# Fitting a nanobody to a SnoaL-like protein

How do you grip a surface that is both greasy and charged? That was the problem posed by this site on a SnoaL-like protein from Promicromonosporaceae, where leucines, prolines and a tryptophan sat among acidic side chains. Covering nonpolar groups usually pays, while burying a charge without a partner is costly.

Every structure and every effect on binding described here came from computer prediction, and none was measured at the bench.

Here was the target: MTTTRLSAHDLIDGWGRLWNGELGLAPWLVTDDFTIRFGNPALAADADALRGPEALAEFIGAFRAGRDGLRYATTVERSGPGHAVCVWRADDDAAGVRVGGIDVFDLGDDGRAAHVWSVTAGRPLA

And here was the starting nanobody: EVQLVESGGGVVQPGGSLRLSCVASRITVSLSIMAWYRQTPGNQRDWLATIFRKGSTYYADSVKGRFTVSRDNAKNTVYLQMNSLRPEDTALYYCRDDTYNYWGQGTLVTVSS

Folding the sequences together gives this model.
């Protein structure tokens, strides 16, 4: 059996797939004790207690309910030892949604995300 | 040591069905996040389906509606039911314990006319 360290690029690509509804990817992408902090107060109430990949998948699934047209894309990637950053956008033409944001990833030893800080902007940033 | 043993692979015509099994030893499948992956030569293993500890299931878009993951806790076994098979489903299929990062040896599925 071989365990391969997850590259920052593969993490960010998978993160996009996860937020686009492929929820079973969560254990591949985040650590067992994973946490996330949202700058958006509306999300913080549900997310601050979130721990691990199963809870993350459940949170994203609930968020996507009623937002079936929402589509995420990564526009900029940066990384270094122990961290990664992506600039993303999200669009839902039917709902008139065009937003962007920045996610900062603290990485565990195997390249999975241990912590994410997520800030949503009112428009795409790139 | 932990073992995951896949079986049920074989040769099937397009549109056909197969059921893969993954028998686990030295772990309890209901206490782990269990998943199926597949791999074609020269490519990374690609995630297909997951069953979480609570029993909820999730699928990659490429197989949603055609594949079903399930488990039998009494037999300590995870299944992948594959319907409406296509030539692009030809691959080596792996069971994985996503919680403790154990892989099976794989079982080959060939879909050809």

Residues are numbered sequentially along each chain, without an antibody numbering scheme. Each design was compared with its parent, the best design up to that point.

## Ile33Tyr + Arg53Ser + Tyr102Ser

Ile33Tyr + Arg53Ser + Tyr102Ser was predicted to bind more tightly than the start. In CDR1, Ile33 had rested on target Pro27, and tyrosine reached target Pro53 as well, a familiar pairing of aromatic and proline rings. In CDR2, Ser53 gave up arginine's salt bridge to target Glu54, while CDR3 position 102 made no lasting contact either way. The tyrosine was a plausible source of the gain, but the swaps came together. This became the parent.

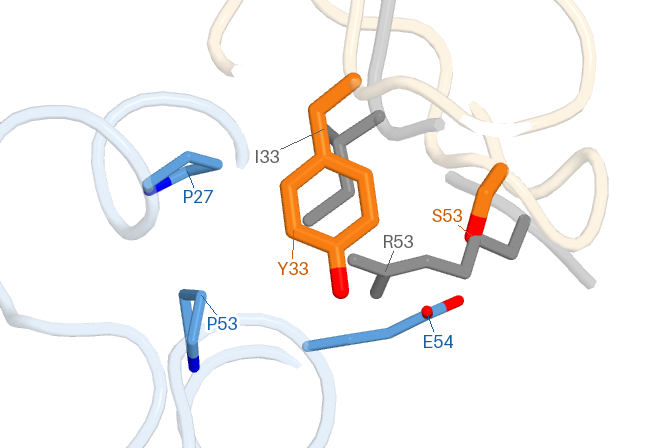
Ile33Tyr and Arg53Ser beside target Pro27, Pro53 and Glu54, with old side chains gray, new ones orange and target residues blue. Each close-up shows one of several predicted models, with close polar atoms joined by dashes; the text goes by what most predictions agree on, which may be fewer bonds.

## Tyr33His + Asp98Arg + Ser102Leu

Tyr33His + Asp98Arg + Ser102Leu was far less likely to bind, by the model. In the parent, Tyr33 covered both target prolines and Asp98, in CDR3, lay against target Trp28. The variant could not be placed reliably, so neither the smaller ring nor the reversed charge could be singled out. The parent stayed.

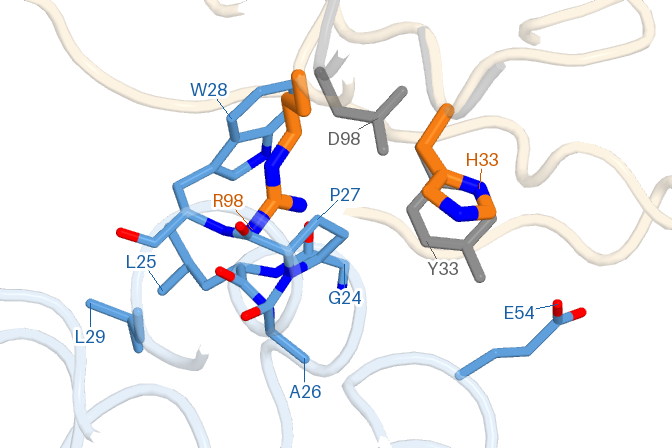
Asp98Arg and Tyr33His laid onto the parent's pose, near target Pro27, Trp28 and Glu54.

## Tyr33Val + Phe52Leu + Asp98Ser

Tyr33Val + Phe52Leu + Asp98Ser was expected to hurt badly, and was dropped. Phe52, in CDR2, had touched target Pro27 and Glu54, so these swaps removed both the tyrosine and the phenylalanine from around that proline. Smaller aliphatic groups may have covered it poorly, though no dependable arrangement emerged to check.

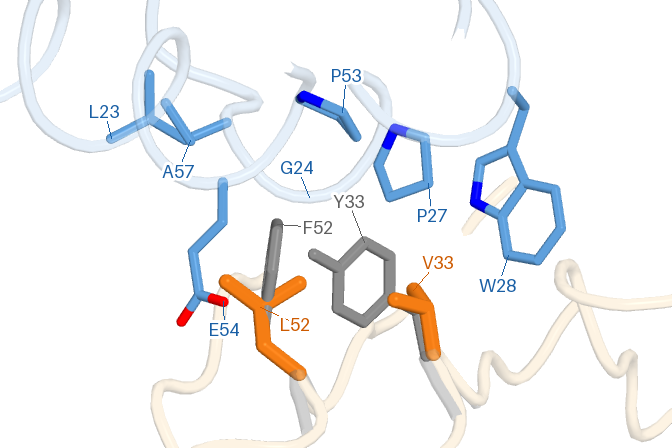
Phe52Leu and Tyr33Val laid onto the parent's pose, near target Pro27, Pro53 and Glu54.

## Asp97Ile

Asp97Ile, in CDR3, was predicted to bind more weakly and was not kept. Both side chains only grazed target Trp28, so the local contacts explained little. Elsewhere, binder Tyr33 and Thr50 gained contact with that tryptophan, Asp98 lost it, and framework Asp46 lost its salt bridge to target Arg17.

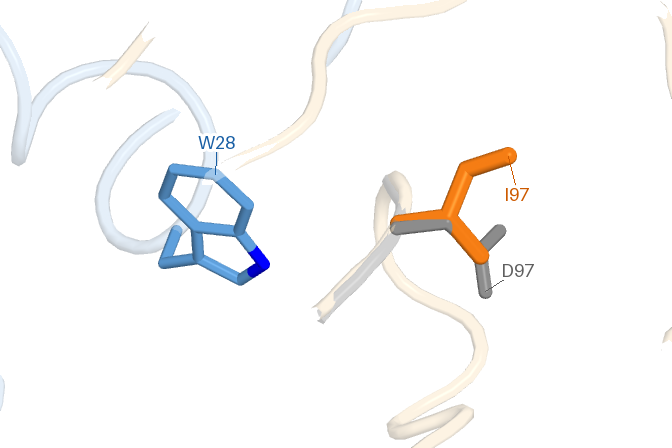
Asp97Ile beside target Trp28.

## Ser53Asp

Ser53Asp was predicted to destabilize the complex. Serine had merely brushed target Glu54, but aspartate put a negative charge beside it, and binder Lys54 stopped packing there. Repulsion between carboxylates was the natural reading, and serine stayed.

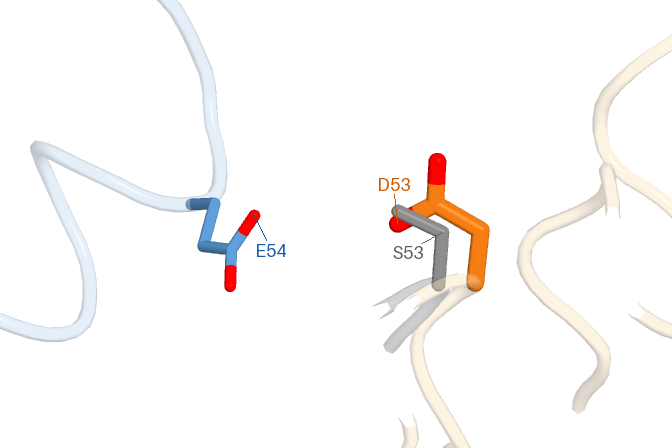
Ser53Asp beside target Glu54.

## Thr28Pro + Val29Ile + Asp98Ala

Thr28Pro + Val29Ile + Asp98Ala was predicted to be helpful. Alanine kept the contact with target Trp28 while removing a negative charge near target Asp32. Binder Thr50 also reached the tryptophan and Ser56 formed a hydrogen bond to target Glu54, although Asp46 lost its salt bridge.

Relief of repulsion was a reasonable guess, but the CDR1 swaps, with no persistent target contact, could have reshaped their loop. All three were carried forward.

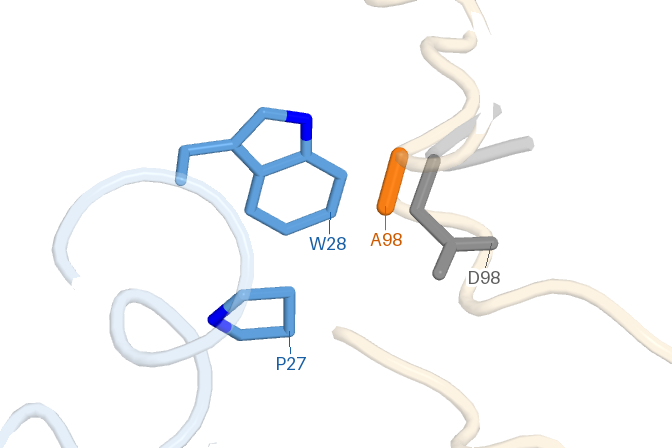
Asp98Ala beside target Pro27 and Trp28.

## Thr50Gln + Ser56Trp + Tyr58Leu

With Thr50Gln + Ser56Trp + Tyr58Leu, the nanobody was far less likely to bind, by the model. In the parent's CDR2, Thr50 hydrogen-bonded to the backbone of target Gly24, Ser56 bonded to target Glu54, and Tyr58 lay across target Leu23 and Ala57. Replacing them together left no credible binding geometry, and the parent stood.

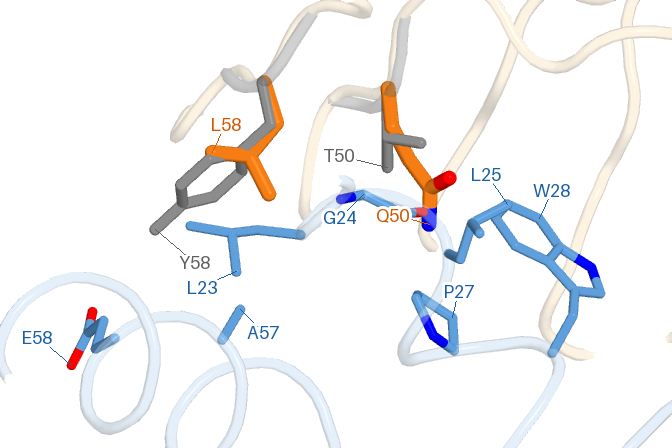
Tyr58Leu and Thr50Gln laid onto the parent's pose, near target Leu23, Gly24 and Ala57.

## Ala35Met + Arg96Ile + Asp97Ile

Ala35Met + Arg96Ile + Asp97Ile was predicted to destabilize the complex severely, and was discarded. The original residues had all met target Trp28, Ala35 and Arg96 by packing and Asp97 through a backbone hydrogen bond. Now the binder shifted, Met35 landed on target Gly24, and neither isoleucine held a contact. Extra hydrophobicity apparently could not replace the fit around the tryptophan.

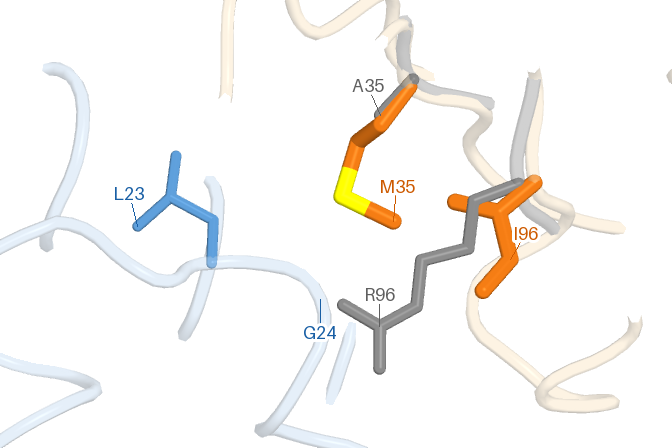
Ala35Met and Arg96Ile near target Leu23 and Gly24, with the parent laid onto the new pose.

## Met34Ala + Thr50Phe + Arg96Val

Met34Ala + Thr50Phe + Arg96Val was predicted to be very harmful. Binder Met34 had only skimmed target Trp28, whereas Thr50 and Arg96 pressed against it. Phenylalanine lacks threonine's hydroxyl and may have been too bulky, but without a trustworthy structure that remained conjecture. Nothing was kept.

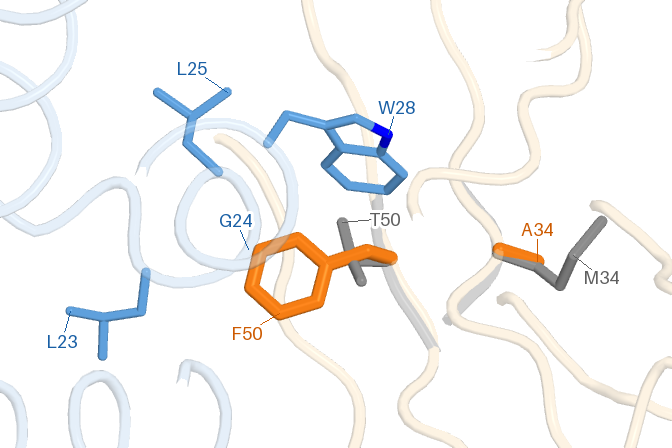
Thr50Phe and Met34Ala laid onto the parent's pose, near target Gly24 and Trp28.

## Arg96Phe + Asp97Val + Tyr100Phe

In CDR3, Arg96Phe + Asp97Val + Tyr100Phe was expected to hurt greatly. Tyr100 had no regular partner, but Arg96 and Asp97 had both engaged target Trp28. The model could not settle on a placement, hinting again that this loop did not simply need more grease. The parent remained.

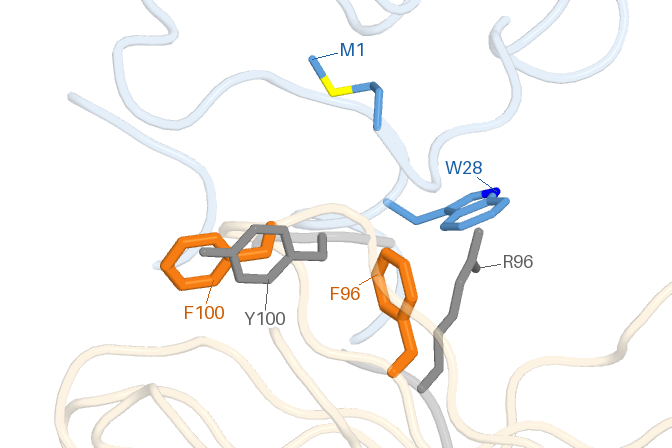
Arg96Phe and Tyr100Phe with target Met1 and Trp28.

## Ser53Arg

Ser53Arg was predicted to stabilize the complex, and gave the new parent. Notice that this restored the starting residue with a different partner: arginine now formed a salt bridge with target Asp32 rather than Glu54. Binder Ser56 lost its hydrogen bond along the way. With aspartate worse than serine and arginine better, position 53 seemed to favor a charge opposite to its acidic surroundings.

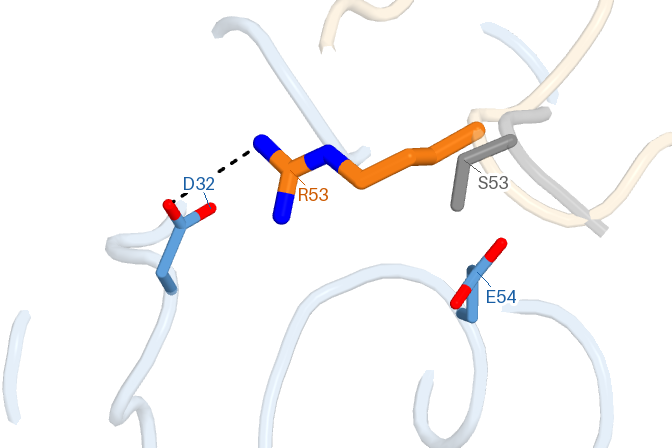
Ser53Arg with target Asp32 and Glu54.

## Phe52Ile + Asp97Gly + Tyr100Phe

Phe52Ile + Asp97Gly + Tyr100Phe made binding much less likely, by the model, and was set aside. In this parent, Phe52 spanned target Gly24, Pro27, Glu54 and Ala57, Asp97 bonded to target Trp28, and Tyr100 touched target Met1. Losing the ring or loosening CDR3 with glycine could have mattered, but the modelled complex was too uncertain to say.

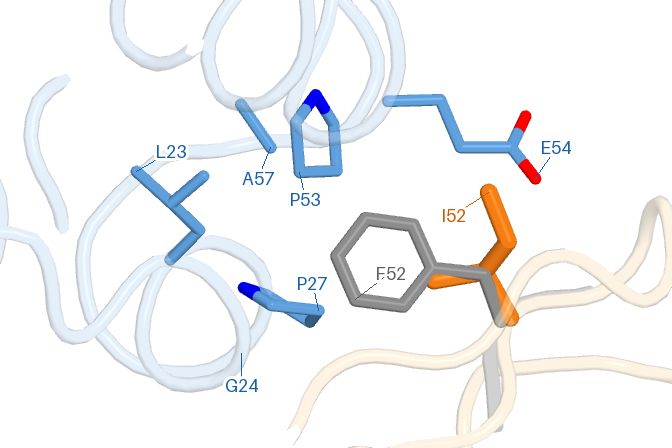
Phe52Ile laid onto the parent's pose, near target Gly24, Pro27, Glu54 and Ala57.

## Phe52Thr

Phe52Thr alone was predicted to bind far more weakly. The ring's broad footprint shrank to a glancing touch on target Glu54. Binder Lys54 lost its backbone hydrogen bond to that glutamate, and Tyr58 left target Ala57. Regaining the Asp46 salt bridge did not compensate, which suggested that the large, flat side chain also held its neighbors in place. Phenylalanine stayed.

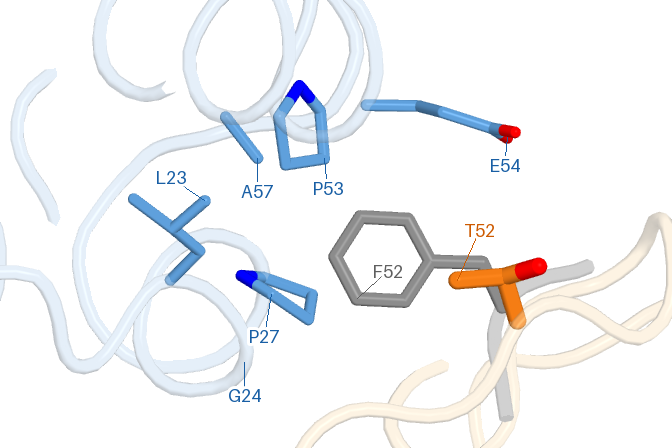
Phe52Thr among target Gly24, Pro27, Glu54 and Ala57.

## Tyr33Leu

Tyr33Leu was predicted to be strongly harmful. Tyrosine had stretched across target Pro27, Pro53 and Glu54, and with leucine no convincing complex appeared. Since leucine is also hydrophobic, the ring's shape, reach or hydroxyl probably mattered. Tyrosine was retained.

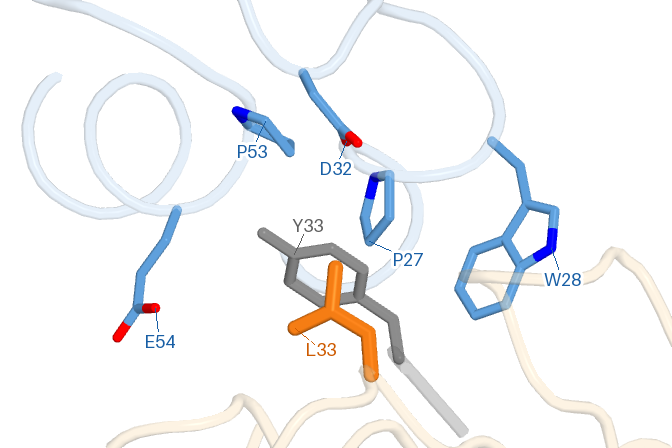
Tyr33Leu with target Pro27, Pro53 and Glu54.

## Lys54Pro + Tyr58Val + Tyr100Lys

Lys54Pro + Tyr58Val + Tyr100Lys was expected to hurt severely, and was not adopted. Proline has no backbone NH, which could have cost the hydrogen bond from Lys54 to target Glu54. Valine offered less surface than Tyr58 had spread over target Leu23, Gly24 and Ala57, and lysine replaced the ring beside target Met1. With no reliable placement, these possibilities could not be separated.

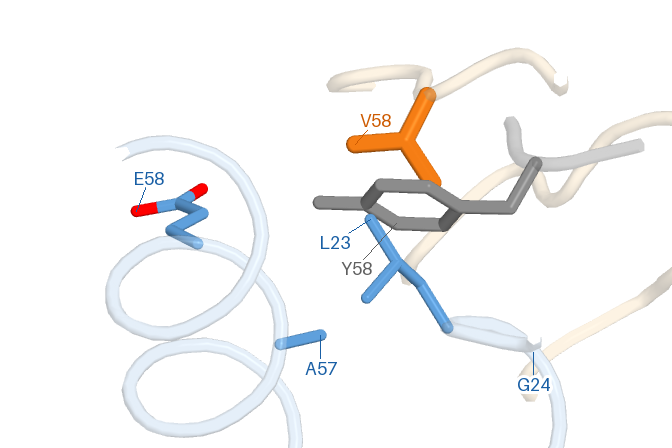
Tyr58Val with target Leu23, Gly24, Ala57 and Glu58.

## Ala35Ile + Asp97Trp + Ala98Tyr

Ala35Ile + Asp97Trp + Ala98Tyr was predicted to bind much more weakly. Tyr98 did reach target Pro27, Trp28 and Arg112, but the binder moved. Position 35 slid from target Trp28 to Pro27, Trp97 found no stable partner, and Arg53 lost its salt bridge. The added bulk seemed to displace the existing fit, and the parent was kept.

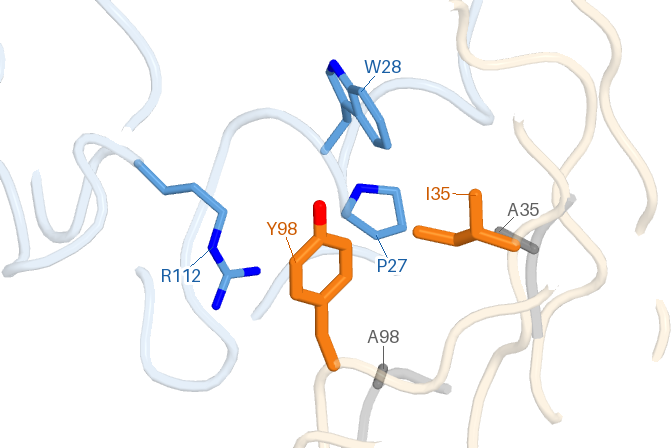
Ala98Tyr and Ala35Ile near target Pro27, Trp28 and Arg112, with the parent laid onto the new pose.

## What this target asked of a binder

The best design was the one produced by Ser53Arg, and by the model it was far more likely to bind than the start. With position 53 restored, its net changes were Thr28Pro + Val29Ile + Ile33Tyr + Asp98Ala + Tyr102Ser.

Its sequence was: EVQLVESGGGVVQPGGSLRLSCVASRIPISLSYMAWYRQTPGNQRDWLATIFRKGSTYYADSVKGRFTVSRDNAKNTVYLQMNSLRPEDTALYYCRDATYNSWGQGTLVTVSS

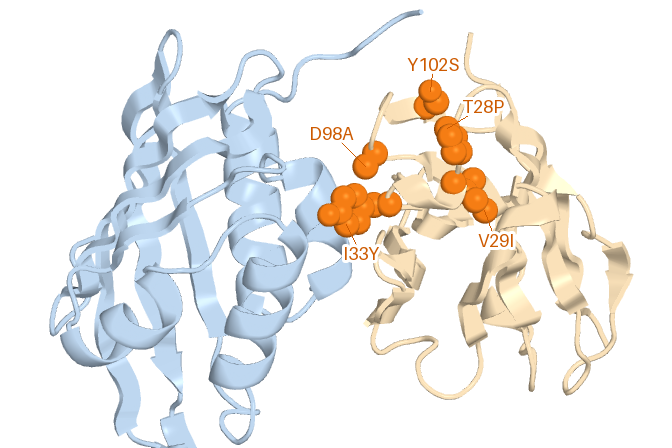
The final complex, with the target pale blue, the binder pale orange and side chains that differ from the start as orange spheres.

So what should you take away? The predictions favored aromatic rings at binder positions 33 and 52, covering the target around Pro27 and Glu54, and a positive charge at 53, within reach of target Asp32. Single swaps supported each of those preferences.

Around target Trp28, they favored small residues at binder positions 35 and 98, alongside Thr50, Arg96 and Asp97. Binder Trp47 and Tyr58 covered the stretch around target Gly24, and Lys54 supplied a backbone hydrogen bond. Those lessons were less certain, since most of these positions changed only in groups and Trp47 was never varied.

The predictions argued against trading the central rings for smaller side chains, putting an acid at position 53, and crowding the target's tryptophan with bulky hydrophobic groups.